User: The target is the TfoX N-terminal domain-containing protein from Hyphomicrobiales, and the binder is a nanobody.

Target sequence: MDARQLEAFFAPVLPVRTHRMFGGIGIYDGDAMFALSIGDRVYLKTDDITRPLHAEAGGEPFRIRMRGVLRETSYWSFPDGALTDAGAFAGWIALAREASGRAAARKLRPRASPSPAHPR

Starting binder sequence: QVQLVESGGGLVQAGGSLTLSCVASGRTSNVRAMGWFRQAPGKEREFVAAISWSDGSTNYADSVKGRFTISRDDAKNTVYLQMNSLKPEETAVYYCAATPFTKGPSREKYYIYWGQGTQVTVSS

In silico complex, binder last:
């Protein structure tokens, strides 16, 4: 899918920005990437909270080959039936945006306070 | 982007009644069901009741069947929980929650929108 097709694909739920990446297209809500397009498929950002929901509903992880080994990514397919149910479609996108937001918030967190050698 | 605001909590005597309200705002067209969960001190949060937005079907925890009634007002995007014959062990924080999914209306992990909770205290 190209950038225009992806913008149209997400338009029922939100306006998105796209950015070309290695092997695909990243899909962004503002500065936070929440989806990844590879070929004709769209994968949604997951984390430890949302991944079990994807797995239970029949979603599958996008896998990359690294040094001859397939590794699961945090990006998972839309579960079965999600593309034909507007509520489910919006719901899985909302979960992906939440997972992306949690990941972004973790990167902005200050480091834990240092040892007593650095008083505040 | 769905905001939920609970109201109607308070102190009530055992055997008494109380009505909780929850107003939904924002992208409410994404909501498929709304429900109530509760958390008593030192316990895990548990399902109480839910109502489907599409067909109005209801689900209740076994412990509240026959005493609690969930209802909705579509014009106000509001869900009500009528609680009758209240017991002291039902003292808890009651949370309104909403889900974009049609599956598992009693399963907490499908609820992605949550209110801040309202305290219900049932005195003996």
């Amino acid at each position: 899918m190209d950038a225009r097709q992806l913008e149209a694909f997400f338009a029922p739920v939100l306006p998105v920005r796209t950015h070309r990446m290695f092997g695909g297209i990243g899909i962004y809500d503002g500065d936070a990437m929440f989806a990844l397009s590879i070929g004709d498929r769209v994968y949604l950002k997951t984390d430890d909270i949302t991944r079990p929901l994807h797995a239970e509903a029949g979603g599958e992880p996008f896998r990359i080959r690294m040094r001859g080994v397939l590794r699961e990514t945090s990006y998972w397919s839309f579960p079965d039936g999600a593309l034909t149910d507007a509520g489910a479609f919006a719901g899985w996108i909302a979960l992906a945006r939440e997972a992306s937001g949690r990941a972004a918030a973790r990167k902005l967190r200050p480091r834990a306070s240092p040892s007593p050698a650095h008083p505040r | 982007q769905v905001q939920l605001v609970e109201s109607g909590g308070g102190l009530v005597q055992a055997g008494g009644s109380l009505t909780l309200s929850c107003v939904a705002s924002g992208r409410t067209s994404n909501v498929r069901a709304m429900g109530w969960f509760r958390q008593a001190p030192g316990k895990e949060r548990e399902f109480v009741a839910a109502i489907s937005w599409s067909d109005g079907s209801t689900n209740y925890a076994d412990s509240v069947k026959g005493r609690f009634t969930i209802s909705r007002d579509d014009a106000k995007n509001t869900v009500y929980l009528q609680m009758n014959s209240l017991k002291p062990e039902e003292t808890a924080v009651y949370y309104c929650a909403a889900t974009p999914f049609t599956k598992g209306p009693s399963r907490e992990k499908y609820y992605i929108y949550w209110g801040q909770g309202t305290q219900v205290t049932v005195s003996s």

Everything said here about structure or binding comes from a computational model's predictions, not from laboratory measurements.

User: Counting residues straight along the chain rather than by an antibody scheme, N30 sits in CDR1 of the binder. The starting sequence is the first working design. Verdict on N30H?

Expert: Detrimental, by prediction: the variant ranks worse, so N30 stays. The mutation swaps a small polar amide for a larger imidazole ring. The model doesn't settle on a reliable placement on the target for either version, so there are no trustworthy contacts to compare. The drop is a ranking without a structural explanation.

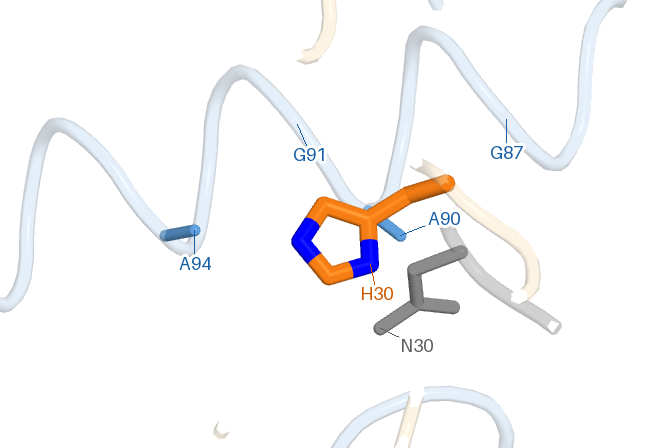
N30H in CDR1, with the old side chain in gray, the new one in orange and the target's G87, A90, G91 and A94 in blue. In every panel, a dashed line is a polar contact in that particular model; the text goes by what most predictions agree on, which may be fewer bonds.

User: I112 is near the end of CDR3. Could I112L give the binder a tighter hold on the target?

Expert: No, a looser hold is predicted, and I112 is kept. Isoleucine and leucine are both greasy and equal in size; only the branching of the side chain differs. Again neither version is placed on the target with any certainty, so the contacts can't say why the change of shape costs anything.

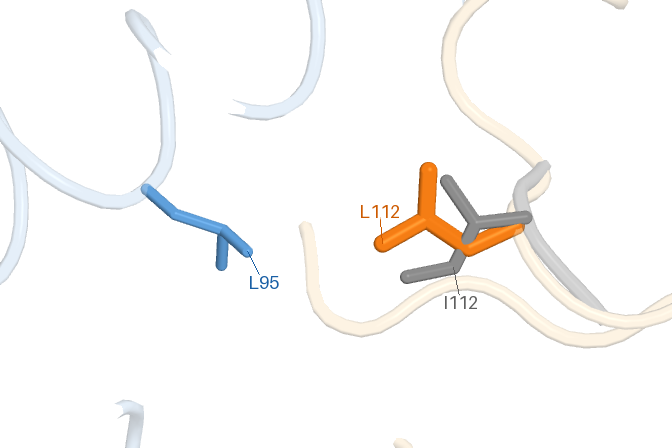
I112L in CDR3, shown with the target's L95.

User: F101 is an aromatic residue early in CDR3. Is the F101Y variant a poorer binder of the target than the working design?

Expert: Yes, a poorer binder, according to the model, so F101 remains. Tyrosine keeps the ring but adds a polar hydroxyl. That could be unwelcome if the ring belongs in a greasy setting, but this is only a possibility: the predicted pose is unreliable with either residue, and no partner on the target can be named.

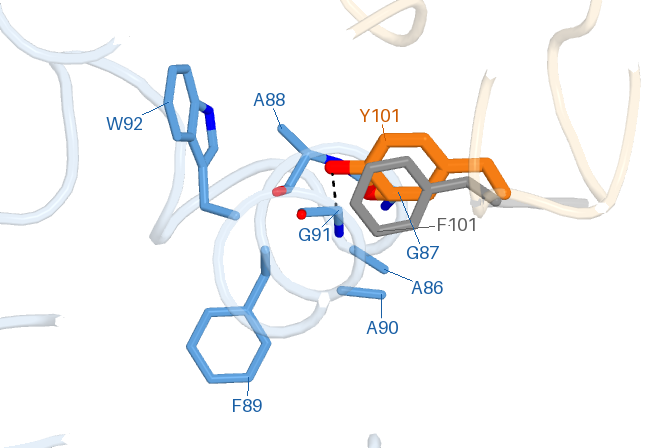
F101Y in CDR3, shown with the target's A86, G87, A88, F89, A90, G91 and W92.

User: Next, three mutations together: N30H and R32K in CDR1, and Y113F at the end of CDR3. Does N30H/R32K/Y113F make this binder a better binder?

Expert: Yes, it does, by prediction, and all three mutations enter the working design. The model now commits to a binding pose. In it, H30 rests against the target's A86 and G87, and K32 forms a salt bridge with the target's D85, a natural pairing of opposite charges. F113 has no lasting contact with the target.

The credit can't be divided. N30H alone ranked worse on the starting sequence, while R32K and Y113F have not been seen alone. R32 was also positively charged, so charge by itself doesn't account for the gain.

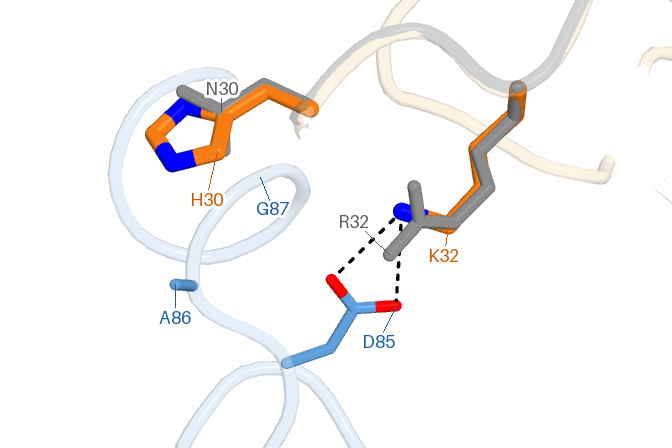
N30H and R32K in CDR1, shown with the target's D85, A86 and G87.

User: In this new working design, R107 lies in CDR3 and is modelled in a salt bridge with the target's E56. Comment on whether R107N favours or disfavours binding to the target.

Expert: It favours binding, and by a large margin in the predictions, so N107 is carried forward. This is instructive, because the mutation gives up a salt bridge. N107 is left with only a slight touch on the target's L53.

Meanwhile another CDR3 residue, K103, gains contact with E56. A likely reading is that the smaller, uncharged asparagine leaves the acidic E56 to K103, whose positive charge suits it. One visible salt bridge is therefore no proof that a residue is the best choice.

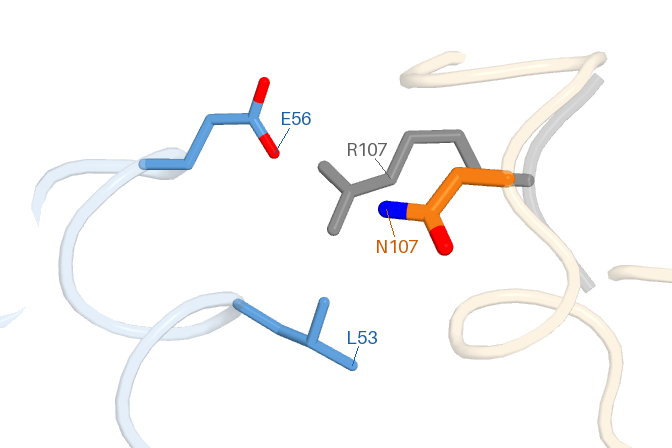
R107N in CDR3, shown with the target's L53 and E56.

User: Now H30L in CDR1 joins K103W and Y110I in CDR3. Verdict on H30L/K103W/Y110I?

Expert: Detrimental, and severely so in the predictions; the working design keeps H30, K103 and Y110. Before the change, H30 sits against the target's G87, K103 lies along E56 and A57, and Y110 covers L53 and E56 while hydrogen-bonding to E56. With the three replacements, the confident pose is gone.

All three new side chains are uncharged and hydrophobic, which probably suits the acidic E56 poorly: isoleucine can't make Y110's hydrogen bond, and tryptophan lacks K103's charge. Which mutation does the most harm can't be told from this variant.

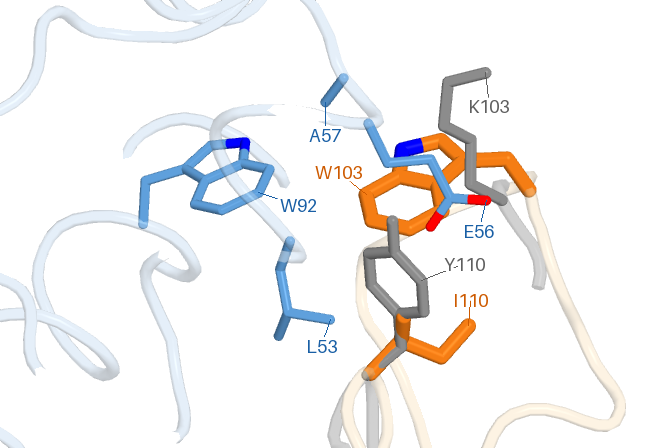
K103W and Y110I in CDR3, shown with the target's L53, E56, A57 and W92.

User: Could H30D/K32R/E108S give the binder a tighter hold on the target? The first two are in CDR1 and the third is in CDR3.

Expert: No, a much looser hold is predicted, and none of the three is adopted. In the working design H30 lies against the target's G87 and K32 pairs with D85, while E108 has no stable contact with the target. The variant has no dependable pose.

H30D puts a negative charge close to the target's own negative D85, so repulsion is a plausible contributor. K32R keeps the positive charge, yet its share of the loss, like that of E108S, remains open here.

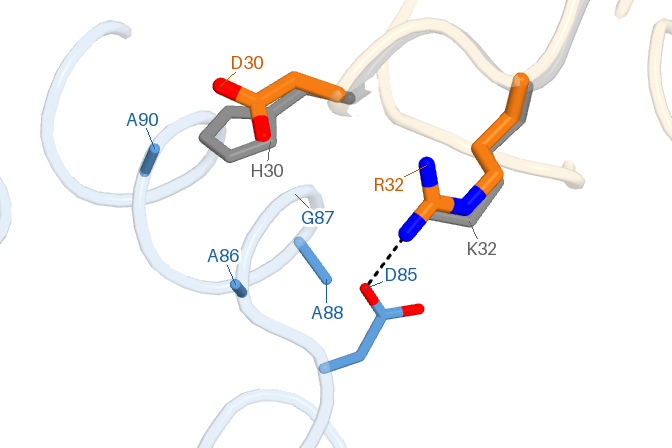
H30D and K32R in CDR1, shown with the target's D85, A86, G87, A88 and A90.

User: Staying in CDR3, is the K103R/E108Y/K109L variant a poorer binder of the target than the working design?

Expert: Yes, a far poorer binder by prediction, so K103, E108 and K109 stay. K103 runs along the target's E56 and A57, and K109 along I49 and L53; E108 makes no steady contact. After the changes the model can't place the binder reliably.

K103R retains its positive charge, while K109L loses one and E108Y removes a negative one. Losing the lysine at 109 may matter, but the three mutations aren't separated, so that is a suspicion rather than a finding.

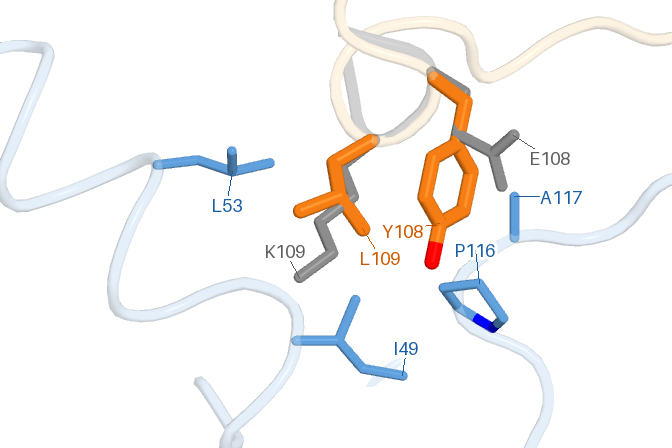
E108Y and K109L in CDR3, shown with the target's I49, L53, P116 and A117.

User: F101 now has a modelled position on the target. Does F101I make this binder a better binder?

Expert: No, a much worse one is predicted, and F101 is retained. Its ring nestles among the target's A88, G91, W92 and L95, a largely nonpolar patch on a helix. Isoleucine is hydrophobic too, but it is smaller and has no aromatic ring, and the confident pose disappears with it. The likely lesson is that grease alone doesn't replace the flat ring, which can also stack with W92-type aromatic neighbours.

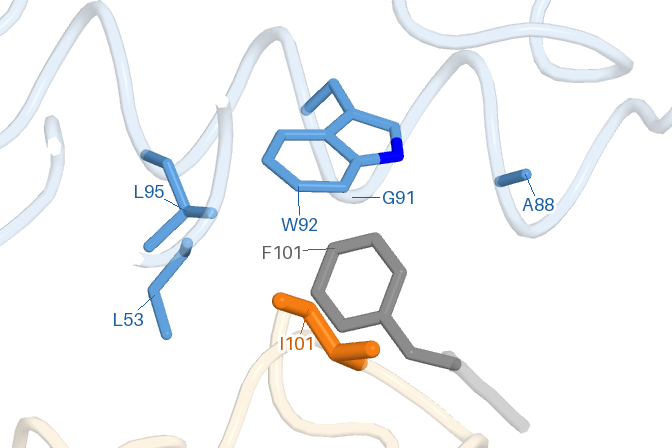
F101I in CDR3, shown with the target's L53, A88, G91, W92 and L95.

User: R27 is at the start of CDR1. Comment on whether R27D favours or disfavours binding to the target.

Expert: It disfavours binding, strongly so in the predictions, and R27 is kept. R27 only grazes the target's P12, and D27 has no lasting contact at all. Away from the mutation, K103 also loses its contact with the target's E56.

Replacing a positive charge with a negative one may make the binder less suited to a site that includes the acidic D85 and E56. Still, the small contact lost at position 27 doesn't explain so large a drop.

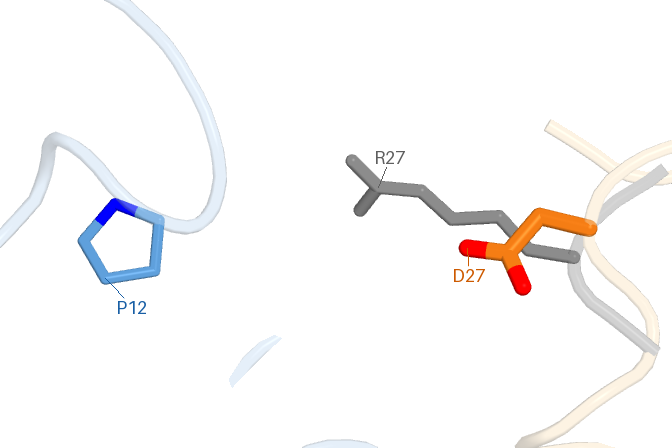
R27D in CDR1, shown with the target's P12.

User: Y110 is in CDR3, against the target's L53 and E56. Verdict on Y110M?

Expert: Detrimental, again by a wide predicted margin, so Y110 stays. Tyrosine does two jobs here: its ring covers L53 and E56, and it hydrogen-bonds to E56. Methionine is hydrophobic and flexible, but it has neither the ring nor the hydroxyl, and the model loses its reliable pose. Because this mutation stands alone, it shows that position 110 matters in its own right, which the earlier triple variant with Y110I could not.

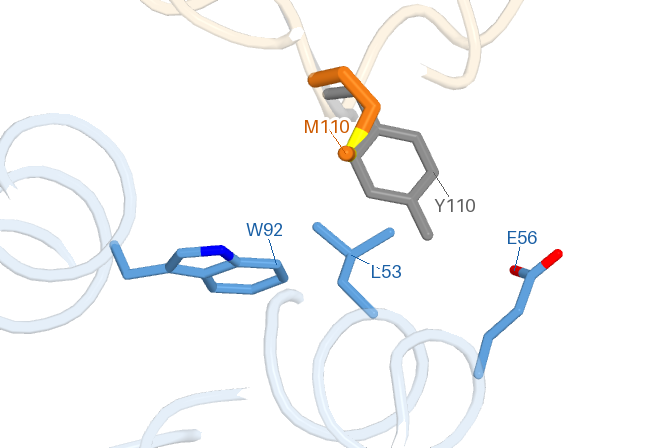
Y110M in CDR3, shown with the target's L53, E56 and W92.

User: K109 has two greasy neighbours on the target, I49 and L53. Could K109I give the binder a tighter hold on the target?

Expert: No, a far looser hold is predicted, and K109 is kept. Isoleucine looks like a sensible match for I49 and L53, yet no confident pose survives. Lysine combines a long carbon chain, which can lie along greasy residues, with a charged end that can stay in water. Isoleucine is shorter and has no charge, so it probably can't do both.

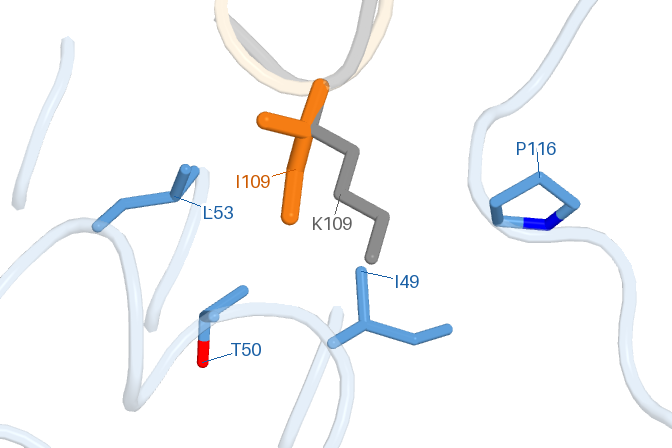
K109I in CDR3, shown with the target's I49, T50, L53 and P116.

User: P100 sits just before F101 in CDR3. Is the P100M variant a poorer binder of the target than the working design?

Expert: Yes, a much poorer binder in the model's ranking, so P100 remains. The proline rests on the target's G87, and with methionine the pose is no longer dependable. Proline is compact and rigid, while methionine is longer and flexible. The swap may therefore both crowd a tight spot and loosen the loop that carries F101, though the contacts can't confirm either.

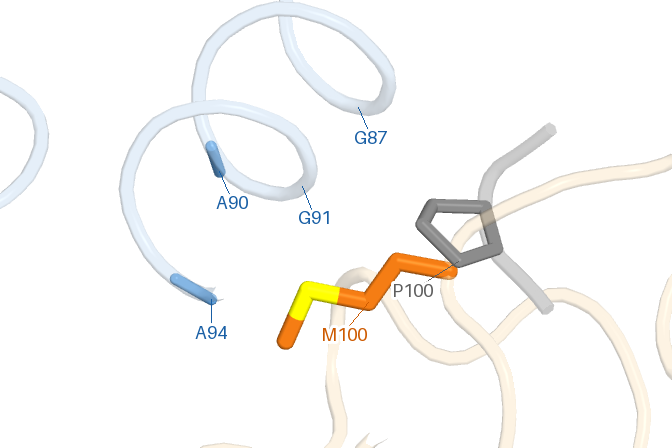
P100M in CDR3, shown with the target's G87, A90, G91 and A94.

User: Back in CDR1, H30 lies against the target's G87, with the acidic D85 nearby in sequence. Does H30R make this binder a better binder?

Expert: No, a far worse one is predicted, and H30 stays. An added positive charge might seem attractive beside D85, but K32 already pairs with that residue. Arginine is also longer than histidine, and may fit poorly against the small A86 and G87. The variant has no reliable pose, so its new contacts can't be read.

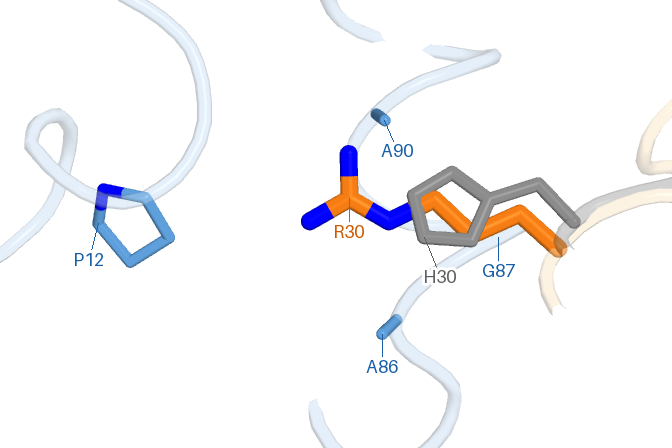
H30R in CDR1, shown with the target's P12, A86, G87 and A90.

User: F113 came in with the CDR1 pair and has no lasting contact with the target. Comment on whether F113Y favours or disfavours binding to the target.

Expert: It favours binding, a plain predicted improvement, and Y113 enters the working design. This restores the starting residue, so Y113F was not needed for the earlier gain. Neither side chain keeps a steady contact with the target, so the interface doesn't explain the result. An effect within the binder itself is possible, but unproven.

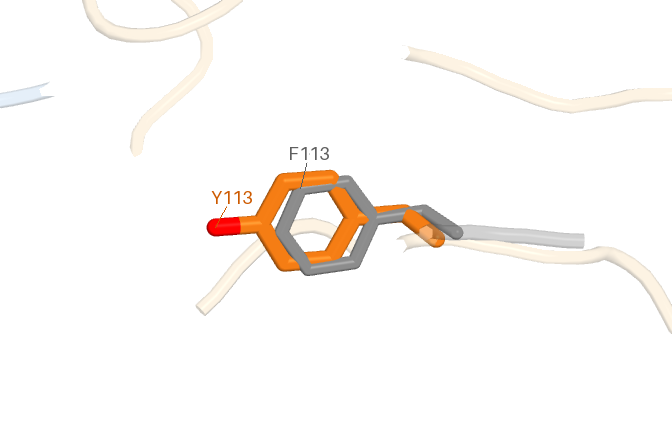
F113Y at the end of CDR3, where no target residue is close enough to be drawn.

User: Verdict on K109E, which keeps a charge at position 109 but reverses its sign?

Expert: Detrimental, by a large predicted margin; K109 is retained. The lysine's contacts with the target's I49 and L53 are lost along with the confident pose. Glutamate is shorter and negatively charged, and the acidic E56 is part of the same site, so repulsion may add to the poorer fit. Together with K109I, this suggests that neither grease alone nor charge of either sign is enough: lysine's length and positive charge seem to count together.

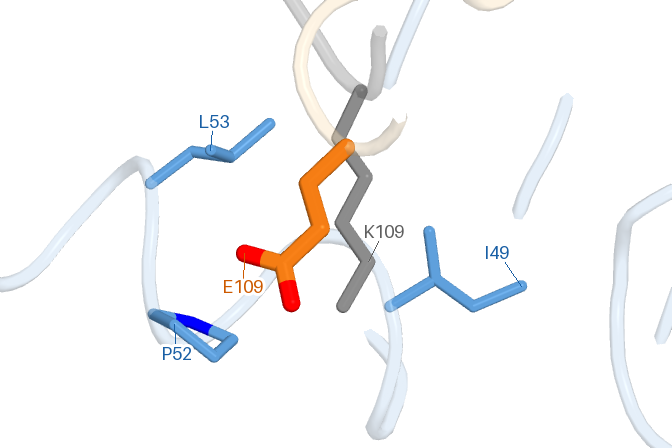
K109E in CDR3, shown with the target's I49, P52 and L53.

User: Leucine is another hydrophobic option at position 101. Could F101L give the binder a tighter hold on the target?

Expert: No, a far looser hold is predicted, and F101 stays. The phenylalanine's contacts with the target's A88, G91, W92 and L95 are no longer modelled with confidence. Like isoleucine, leucine is greasy but not aromatic, so two differently shaped aliphatic side chains both fall short. That strengthens the inference that the ring itself is needed.

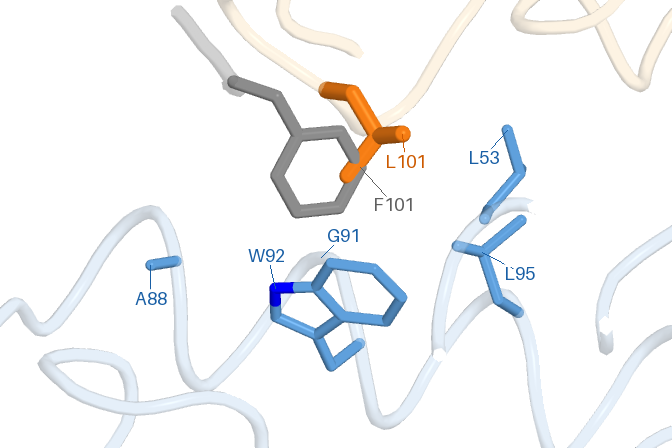
F101L in CDR3, shown with the target's L53, A88, G91, W92 and L95.

User: Is the K32R variant a poorer binder of the target than the working design? It keeps the positive charge facing the target's D85.

Expert: Yes, a far poorer binder by prediction, so K32 is kept. Lysine's salt bridge with D85 is lost with the reliable pose, although arginine could in principle pair with an acid as well. Arginine's bulkier, flatter end group may not fit here. This single mutation shows that K32 matters in the current design, and that position 32 is sensitive to more than charge.

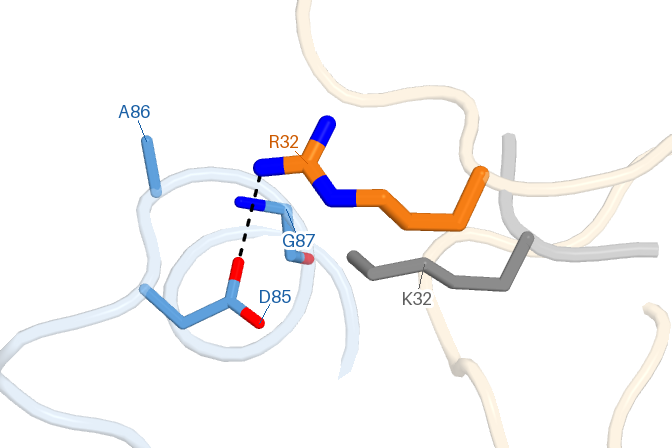
K32R in CDR1, shown with the target's D85, A86 and G87.

User: Which design is the overall best, and how does it differ from the start?

Expert: The best is the working design that carries N30H, R32K and R107N, with Y113 as it was at the start. It ranks far better than the starting design, and its predicted interface is confident.

Final binder sequence: QVQLVESGGGLVQAGGSLTLSCVASGRTSHVKAMGWFRQAPGKEREFVAAISWSDGSTNYADSVKGRFTISRDDAKNTVYLQMNSLKPEETAVYYCAATPFTKGPSNEKYYIYWGQGTQVTVSS

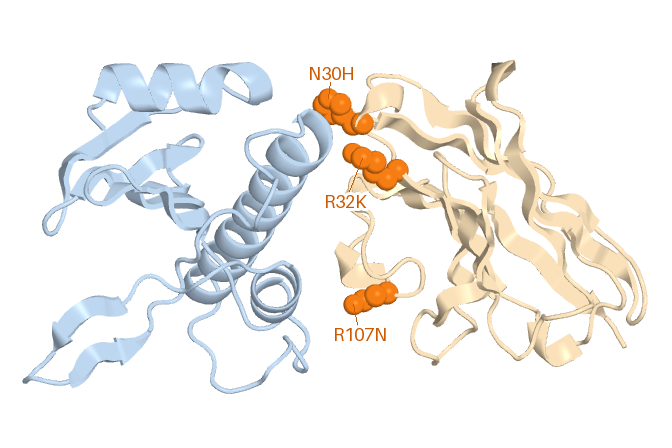
The whole final complex, with the target in pale blue, the binder in pale orange and the side chains that differ from the start as orange spheres.

User: What does this target want from a binder?

Expert: The predictions favor a binder that treats the site as a greasy helical surface edged with acids. At its centre, position 101 needs phenylalanine's plain ring against A88, G91, W92 and L95. Isoleucine and leucine fail there, and tyrosine also ranked worse, though it was tried before any confident pose existed. I112 adds greasy contact with G91, A94 and L95; leucine was no improvement in that same early setting.

Around this core, K32 answers D85, and arginine is no substitute. Y110 brings a ring and a hydrogen bond to L53 and E56, which methionine can't match. K109 needs both length and positive charge along I49 and L53. K103 suits E56 and A57, but its replacements were only tried in combinations, so its own weight is uncertain.

Against the small A86 and G87, the predictions favor H30 and P100. Histidine helps only in context, since it ranked worse alone on the starting sequence. At position 107, a small neutral asparagine is favored over arginine, despite the lost salt bridge.

What to avoid is a negative charge at 27 or 109, aliphatic replacements for the aromatic rings, and the assumption that residues of like charge or like greasiness are interchangeable.